# A nanobody against a Nitrososphaerota nucleotide-binding protein

An arginine sits beside a phenylalanine in a loop of the target, offering a positive charge next to an aromatic surface. The target is a nucleotide-binding protein from Nitrososphaerota, possibly just one domain of it, and the binder is a nanobody.

Target: MATREDFSRAAESGKVLAARCPKCSALHLAMTRFCPACGSRGLVAEEVEGRGTVATYTIITVAPEGFEGHTPYAWVVMAIDGTPLRVSGFMAGVASPADLPVGTRVRVAGHDERGVLIERS

Starting nanobody: QVQLVESGGGLVQAGGSLRLSCAASRSIFIFDSMGWYRQAPGKQRELVADIDIFGEAGYADSVKGRFTIARDNAKNTAYLQMNSLKPEDTAVYYCNAESWMFGSKDLWGQGTQVTVSS

In silico complex, binder last:
């Protein structure tokens, strides 16, 4: 069973830790406990390359407590190449929609207290 | 500190319904996984249902078709609709929330009692 530490380690290597259902072979993110497709447990960890495109995002200009030094930034949903998966993460230096058009090529660049870190490719 | 607060538990007759709620104390935290566990006296805590940030839900076989998990990401709240309740559903229900993509957090509520009478 995958751990948050395993997920962070994969992200530090530019990858996304996923979980494959042993019964139906559907691929999910590593935190999945029950396979949404067939209900099976015991999903098996599998790393995928952390490359893809911006699917959607939210720009943050007024930081919540603990993030005061990071504005402006974006909360990005990245569609992962060659998979049905998406991953969300923090992208620095995004102040307006012009900085991050939907479809922009991006990659997983790490993981820290902010979560998954995403950068332009 | 973020805390999870459960509500909606209580005493209900068999065949009845309850809706549990679990709200995070700080709206800025986003959890990529929220779920419900339960523990009956003398039994191990078991996962009942979970839901990811994209709305994909999973259920234990014992509750499938009777319980529905949902989440409201804007309110940072998860709900467990429990229908067709049975005496064997009697337990303390615990909310759990995790962040893997949005930091690294694993939080538990204090639990809410659900009692289903015959």
């Amino acid at each position: 069973m995958a751990t948050r530490e395993d997920f962070s380690r994969a992200a530090e290597s530019g990858k996304v830790l996923a979980a494959r259902c042993p019964k139906c072979s559907a691929l999910h993110l590593a935190m999945t406990r029950f396979c949404p497709a067939c209900g099976s447990r015991g999903l098996v960890a599998e790393e995928v390359e952390g490359r893809g495109t911006v699917a959607t995002y939210t720009i943050i200009t007024v930081a919540p407590e603990g993030f005061e030094g990071h504005t402006p930034y974006a909360w990005v949903v990245m569609a992962i190449d060659g998979t049905p998966l998406r991953v969300s993460g923090f992208m620095a230096g995004v102040a307006s929609p012009a900085d991050l058009p939907v479809g922009t090529r991006v990659r997983v660049a790490g993981h820290d207290e902010r979560g998954v870190l995403i950068e332009r490719s | 500190q973020v805390q999870l607060v459960e509500s909606g538990g209580g005493l209900v007759q068999a065949g009845g319904s309850l809706r549990l709620s679990c709200a995070a104390s700080r709206s800025i935290f986003i959890f990529d996984s929220m779920g419900w566990y339960r523990q009956a006296p003398g039994k191990q805590r078991e996962l009942v249902a979970d839901i990811d940030i994209f709305g994909e839900a999973g259920y234990a076989d014992s509750v499938k078709g009777r319980f529905t998990i949902a989440r409201d990401n804007a309110k940072n709240t998860a709900y467990l609709q429990m229908n067709s309740l049975k005496p064997e559903d009697t337990a303390v229900y615990y909310c759990n929330a995790e962040s893997w993509m949005f930091g690294s957090k694993d939080l538990w509520g204090q639990g809410t009692q659900v009692t289903v009478s015959s």

Every structure and binding change here is a computed prediction, not an observation. Residues are numbered sequentially along each chain, not by an antibody scheme. Each trial edits the parent, the best nanobody so far.

## CDR loops and the target's arginines

How do Asp52Trp and Lys105Arg together affect predicted binding? Positively. In CDR2, Asp52 has no steady contact, whereas tryptophan rests against target Met31. In CDR3, Lys105 only grazes target Arg4, while Arg105 makes a backbone hydrogen bond to it. Either edit could be responsible, and both pass into the new parent.

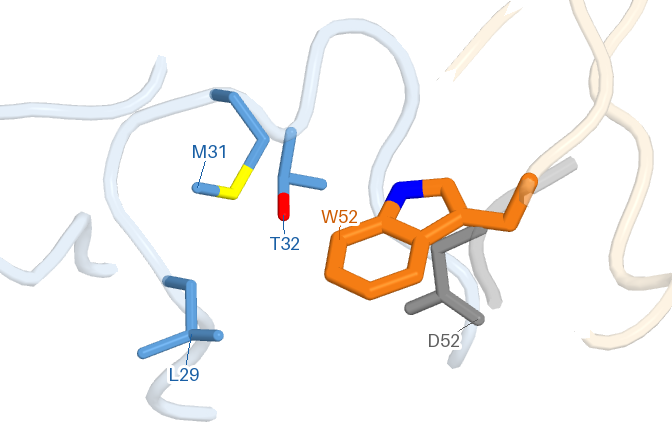
Asp52Trp near target Leu29, Met31 and Thr32, with the old side chain gray, the new one orange and target residues blue. Throughout, dashed lines are the polar contacts of just the one model drawn; the discussion ignores those that don't recur across predictions.

Do Ile28Val and Asn96Pro make the nanobody a weaker binder in the model? Yes, far weaker. The original residues, in CDR1 and CDR3, only brush target Glu65 and Arg33 respectively, and the variant cannot be placed reliably. Proline may distort the base of CDR3, but its effect is not isolated.

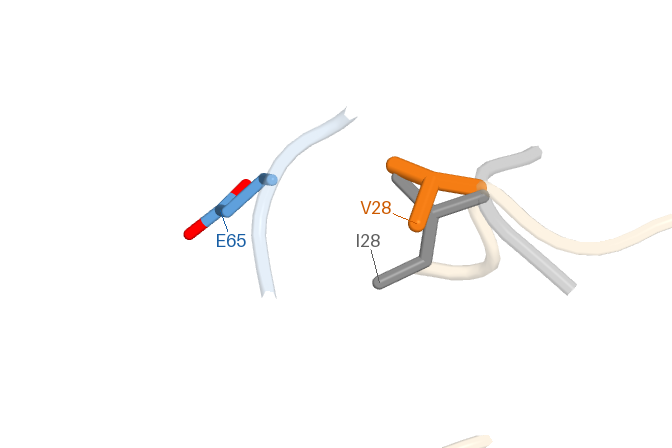
Ile28Val near target Glu65, with the variant laid onto the parent's pose.

Is the variant with Glu98Asp and Arg105Tyr predicted to bind more strongly? No, it appears to bind more weakly. In CDR3, Glu98 forms a salt bridge with target Arg33, and Asp98 bridges both Arg33 and Arg4. Tyr105 keeps the backbone bond to Arg4. These contacts do not explain the decline.

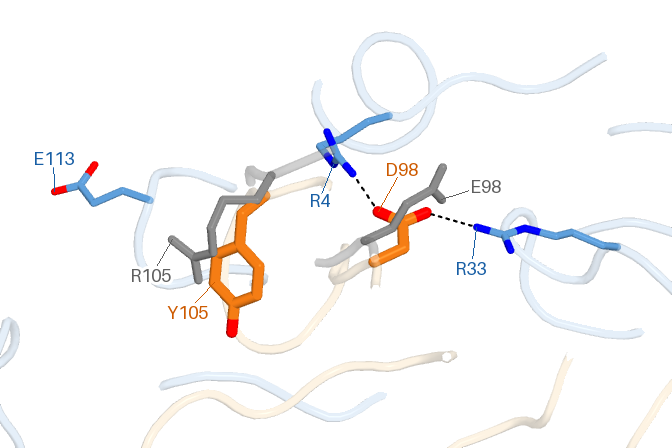
Glu98Asp and Arg105Tyr with target Arg4, Arg33 and Glu113.

What does Asn96Asp do to predicted binding? It weakens it, although a glancing contact with target Arg33 becomes a salt bridge. Binder Glu98 already pairs with that arginine in the parent, so another acid here may not repay the cost of shedding its water.

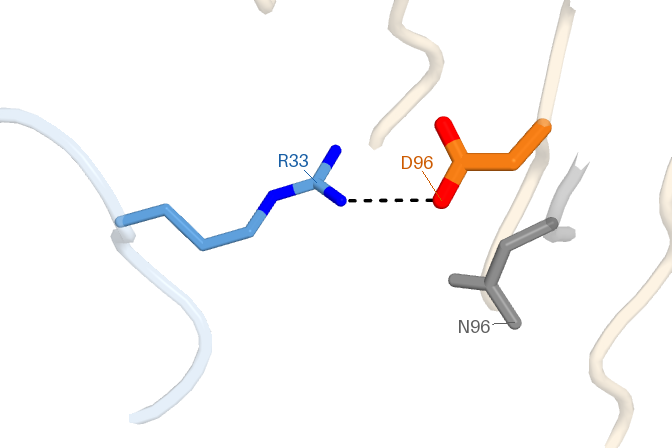
Asn96Asp beside target Arg33.

## CDR3 and the target's strands

Does Phe102Ala weaken modelled binding? Yes. The CDR3 phenylalanine lies against target Trp75 and Ser88, while alanine only skims Phe90, Arg114 and Gly115. Binder Gly103 gains a backbone bond to Arg114, which apparently cannot make up for the lost aromatic packing.

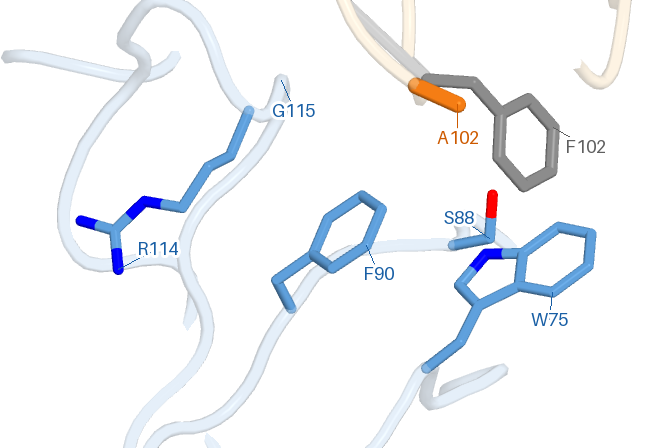
Phe102Ala among target Trp75, Ser88, Phe90, Arg114 and Gly115.

## Around target Arg33 and Phe34

Is the variant with Asp50Gly and Glu98Asp expected to bind more strongly? No, more weakly. Asp50 in CDR2 leans on target Phe34, and glycine gives up that contact. The shorter acid at 98 trades target Arg33 for Arg4. Both edits loosen the hold on the same target loop, so either could be to blame.

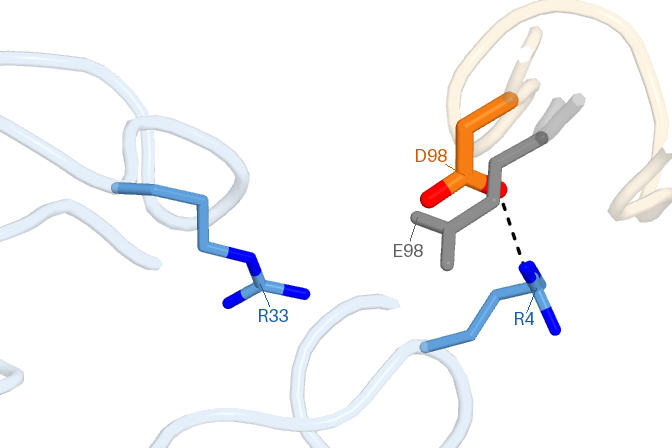
Glu98Asp with target Arg4 and Arg33.

How is predicted binding affected by Asp50Lys? Negatively. In place of aspartate's contact with target Phe34, lysine brings a positive charge close to target Arg33. Repulsion is the likely cause.

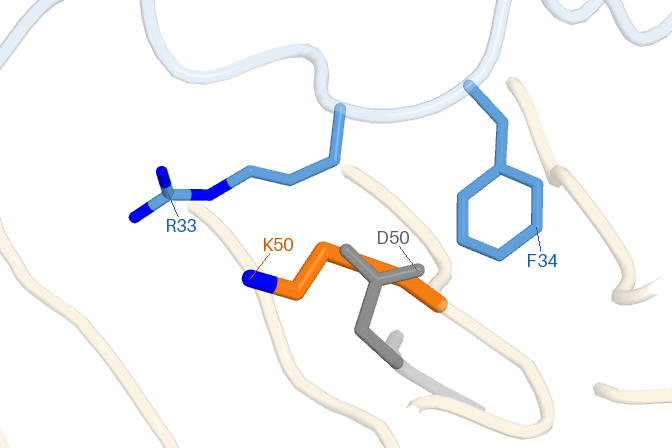
Asp50Lys near target Arg33 and Phe34.

Does Tyr59Arg make this a weaker binder in the model? No, binding is about the same. Both side chains at this CDR2 position make only slight contact with target Phe34, so there is probably little to gain or lose. The parent keeps tyrosine.

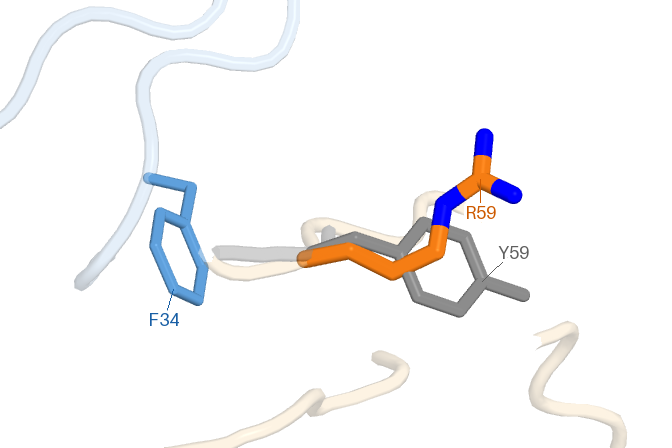
Tyr59Arg near target Phe34.

## Acidic side chains in CDR2 and CDR3

Is the Arg105Glu variant predicted to bind more strongly? No, it appears to bind more weakly. An acid might seem suited to target Arg4, but glutamate hardly reaches it, and the backbone hydrogen bond disappears. That loss may contribute, although the earlier Tyr105 variant shows that keeping the bond is no guarantee.

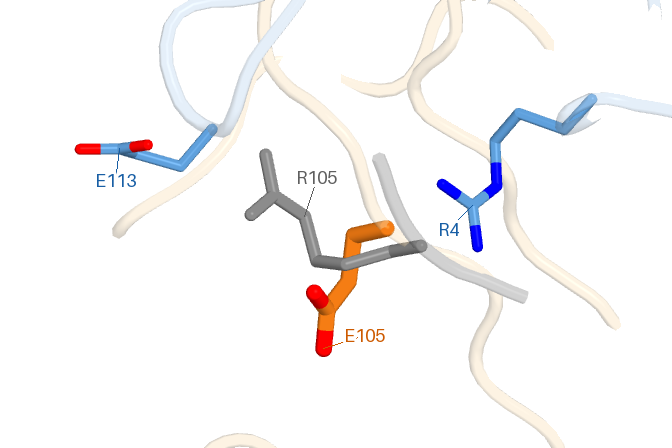
Arg105Glu near target Arg4 and Glu113.

How does predicted binding respond to Asp50Glu? It improves. Aspartate touches target Phe34, whereas glutamate lies against both Arg33 and Phe34, hydrogen-bonds to their backbone and forms a salt bridge with Arg33. One extra methylene seems to bring the carboxylate within reach of the loop. Binder Trp52 also picks up target Pro36, and this design becomes the parent.

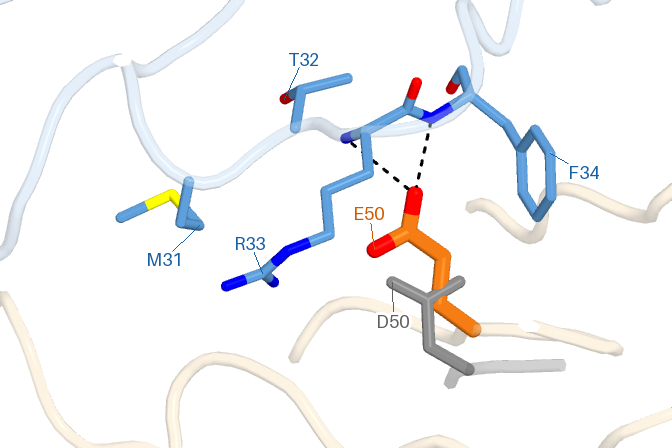
Asp50Glu beside target Met31, Thr32, Arg33 and Phe34.

Does Asp106Glu weaken computed binding? No, it is essentially unchanged. Either acid at this CDR3 position forms a salt bridge with target Arg4, which may be what counts. Binder Ser104 loses its hydrogen bond to Arg4, and binder Arg26 its salt bridge to target Glu65, at little apparent cost. Asp106 stays.

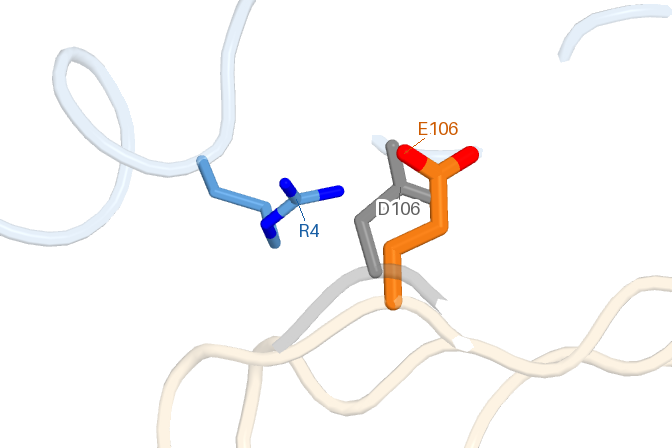
Asp106Glu beside target Arg4.

## Aromatic side chains and their neighbors

Is the variant with Phe102Arg and Asp106Ser expected to bind more strongly? No, more weakly. Arg102 replaces packing against target Trp75 and Ser88 with a hydrogen bond to Ser88, and Ser106 cannot keep the salt bridge to target Arg4. Binder Glu98 also loses its bridge to target Arg33. The cost cannot be divided between the two edits.

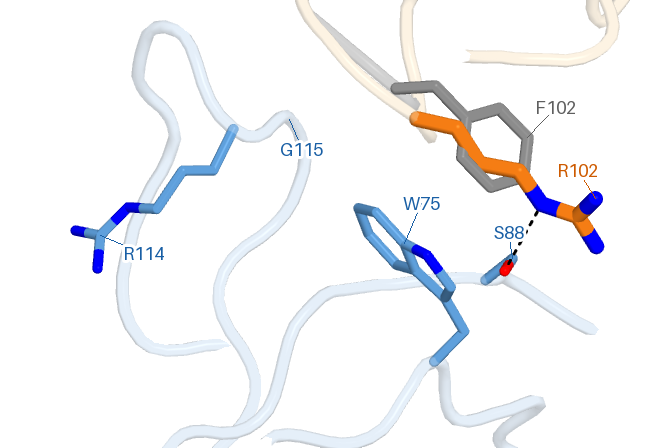
Phe102Arg with target Trp75, Ser88, Arg114 and Gly115.

How is predicted binding affected by Trp52Asp, which restores the starting residue? Positively. Tryptophan covers target Met31, Thr32 and Pro36, while aspartate sits against Leu29. Binder Phe54 gains contacts with target Leu29 and Val77, perhaps because the smaller neighbor lets CDR2 settle. The gain comes even though binder Glu50 loses its salt bridge to target Arg33.

This design becomes the parent. It hints that Lys105Arg drove the first trial's gain, although position 50 has changed since then.

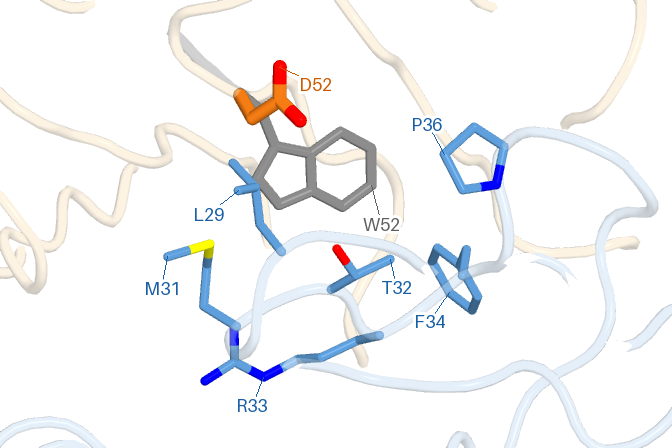
Trp52Asp near target Leu29, Met31, Thr32, Arg33, Phe34 and Pro36.

Does Gly103Ser weaken modelled binding? Yes. This CDR3 glycine lightly skirts the target from His111 to Gly115, whereas serine presses on target Arg4 and the nanobody shifts. Binder Trp100 loses target Ala2 and Thr3, and binder Asp32 loses target Met31. The loop may need glycine's small size or flexibility.

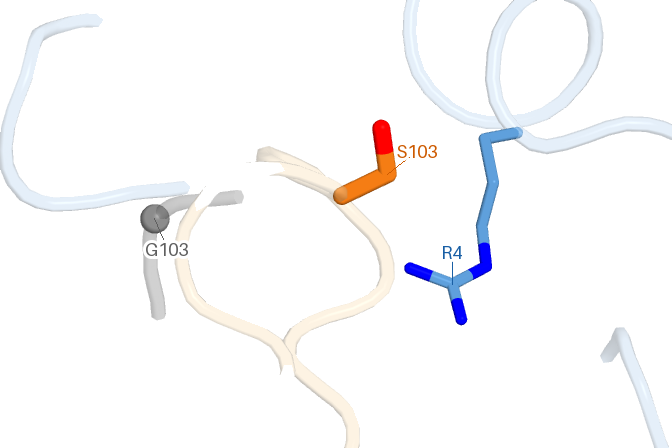
Gly103Ser near target Arg4, with the parent laid onto the new pose.

Is the variant with Ala57Met and Met101Phe predicted to bind more strongly? No, it appears to bind far more weakly. Position 57 in CDR2 stays marginal to target Pro36. In CDR3, Met101 nestles among target Phe7, Val87, Ser88 and Val116. Phenylalanine keeps the backbone bond to Val116 but swaps packing there for Leu29 and Met31.

Next door, binder Trp100 loses its backbone bond to target His111, and binder Phe102 leaves target Trp75 and Ser88. The rigid ring plausibly displaces the loop, though Ala57Met cannot be ruled out.

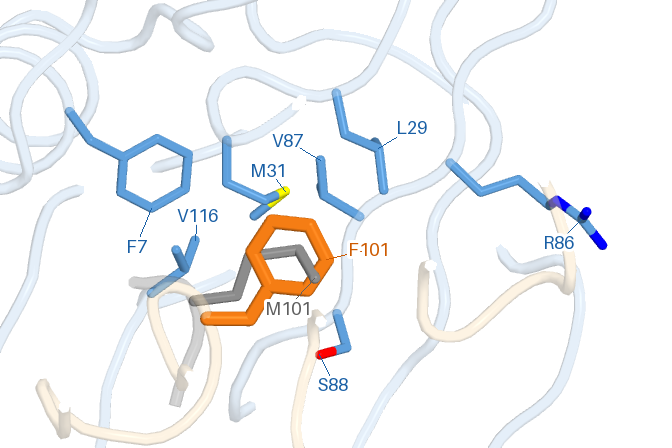
Met101Phe among target Phe7, Leu29, Met31, Val87, Ser88 and Val116.

What does Trp100Tyr do to predicted binding? It weakens it greatly. The CDR3 tryptophan spans target Ala2, Thr3, Arg4, Phe7, Ala30 and Met31. Tyrosine keeps the backbone bond to target His111 but no longer covers Ala2, Thr3 or Ala30. A single ring seems too small for this pocket.

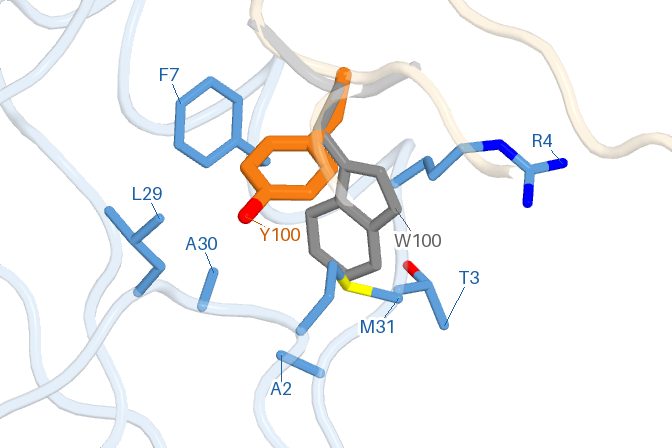
Trp100Tyr among target Ala2, Thr3, Arg4, Phe7, Ala30 and Met31.

## What the target wants

The best design is the one left by Trp52Asp. It differs from the start only by Asp50Glu and Lys105Arg, and is predicted to bind far better, with a confidently modelled interface.

Final nanobody: QVQLVESGGGLVQAGGSLRLSCAASRSIFIFDSMGWYRQAPGKQRELVAEIDIFGEAGYADSVKGRFTIARDNAKNTAYLQMNSLKPEDTAVYYCNAESWMFGSRDLWGQGTQVTVSS

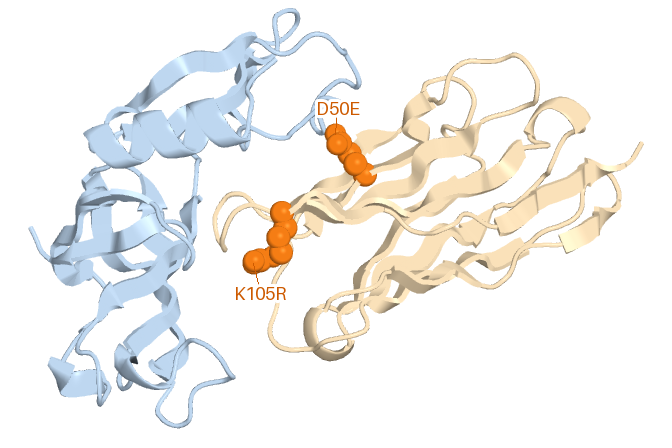
The final complex, with the target pale blue, the binder pale orange and side chains that differ from the start as orange spheres.

The predictions favor a closely fitted CDR3: broad Trp100 against the target's N-terminal residues and Met31, flexible Met101 by target Phe7 and Val116, aromatic Phe102 on target Trp75, and glycine at 103. Around this core, they favor Glu50 reaching the backbone of target Arg33 and Phe34, Glu98 pairing with Arg33, either acid at 106 facing target Arg4, and arginine at 105. With Glu50 present, aspartate suits 52 better than tryptophan.

They disfavor smaller side chains at 100 or 102, serine at 103, lysine at 50 and acids at 96 or 105. Pro96, Asp98 and Phe101 are suspect, but appear only alongside other edits. An added salt bridge does not ensure stronger predicted binding, so judge each edit by what it does to its neighbors as well.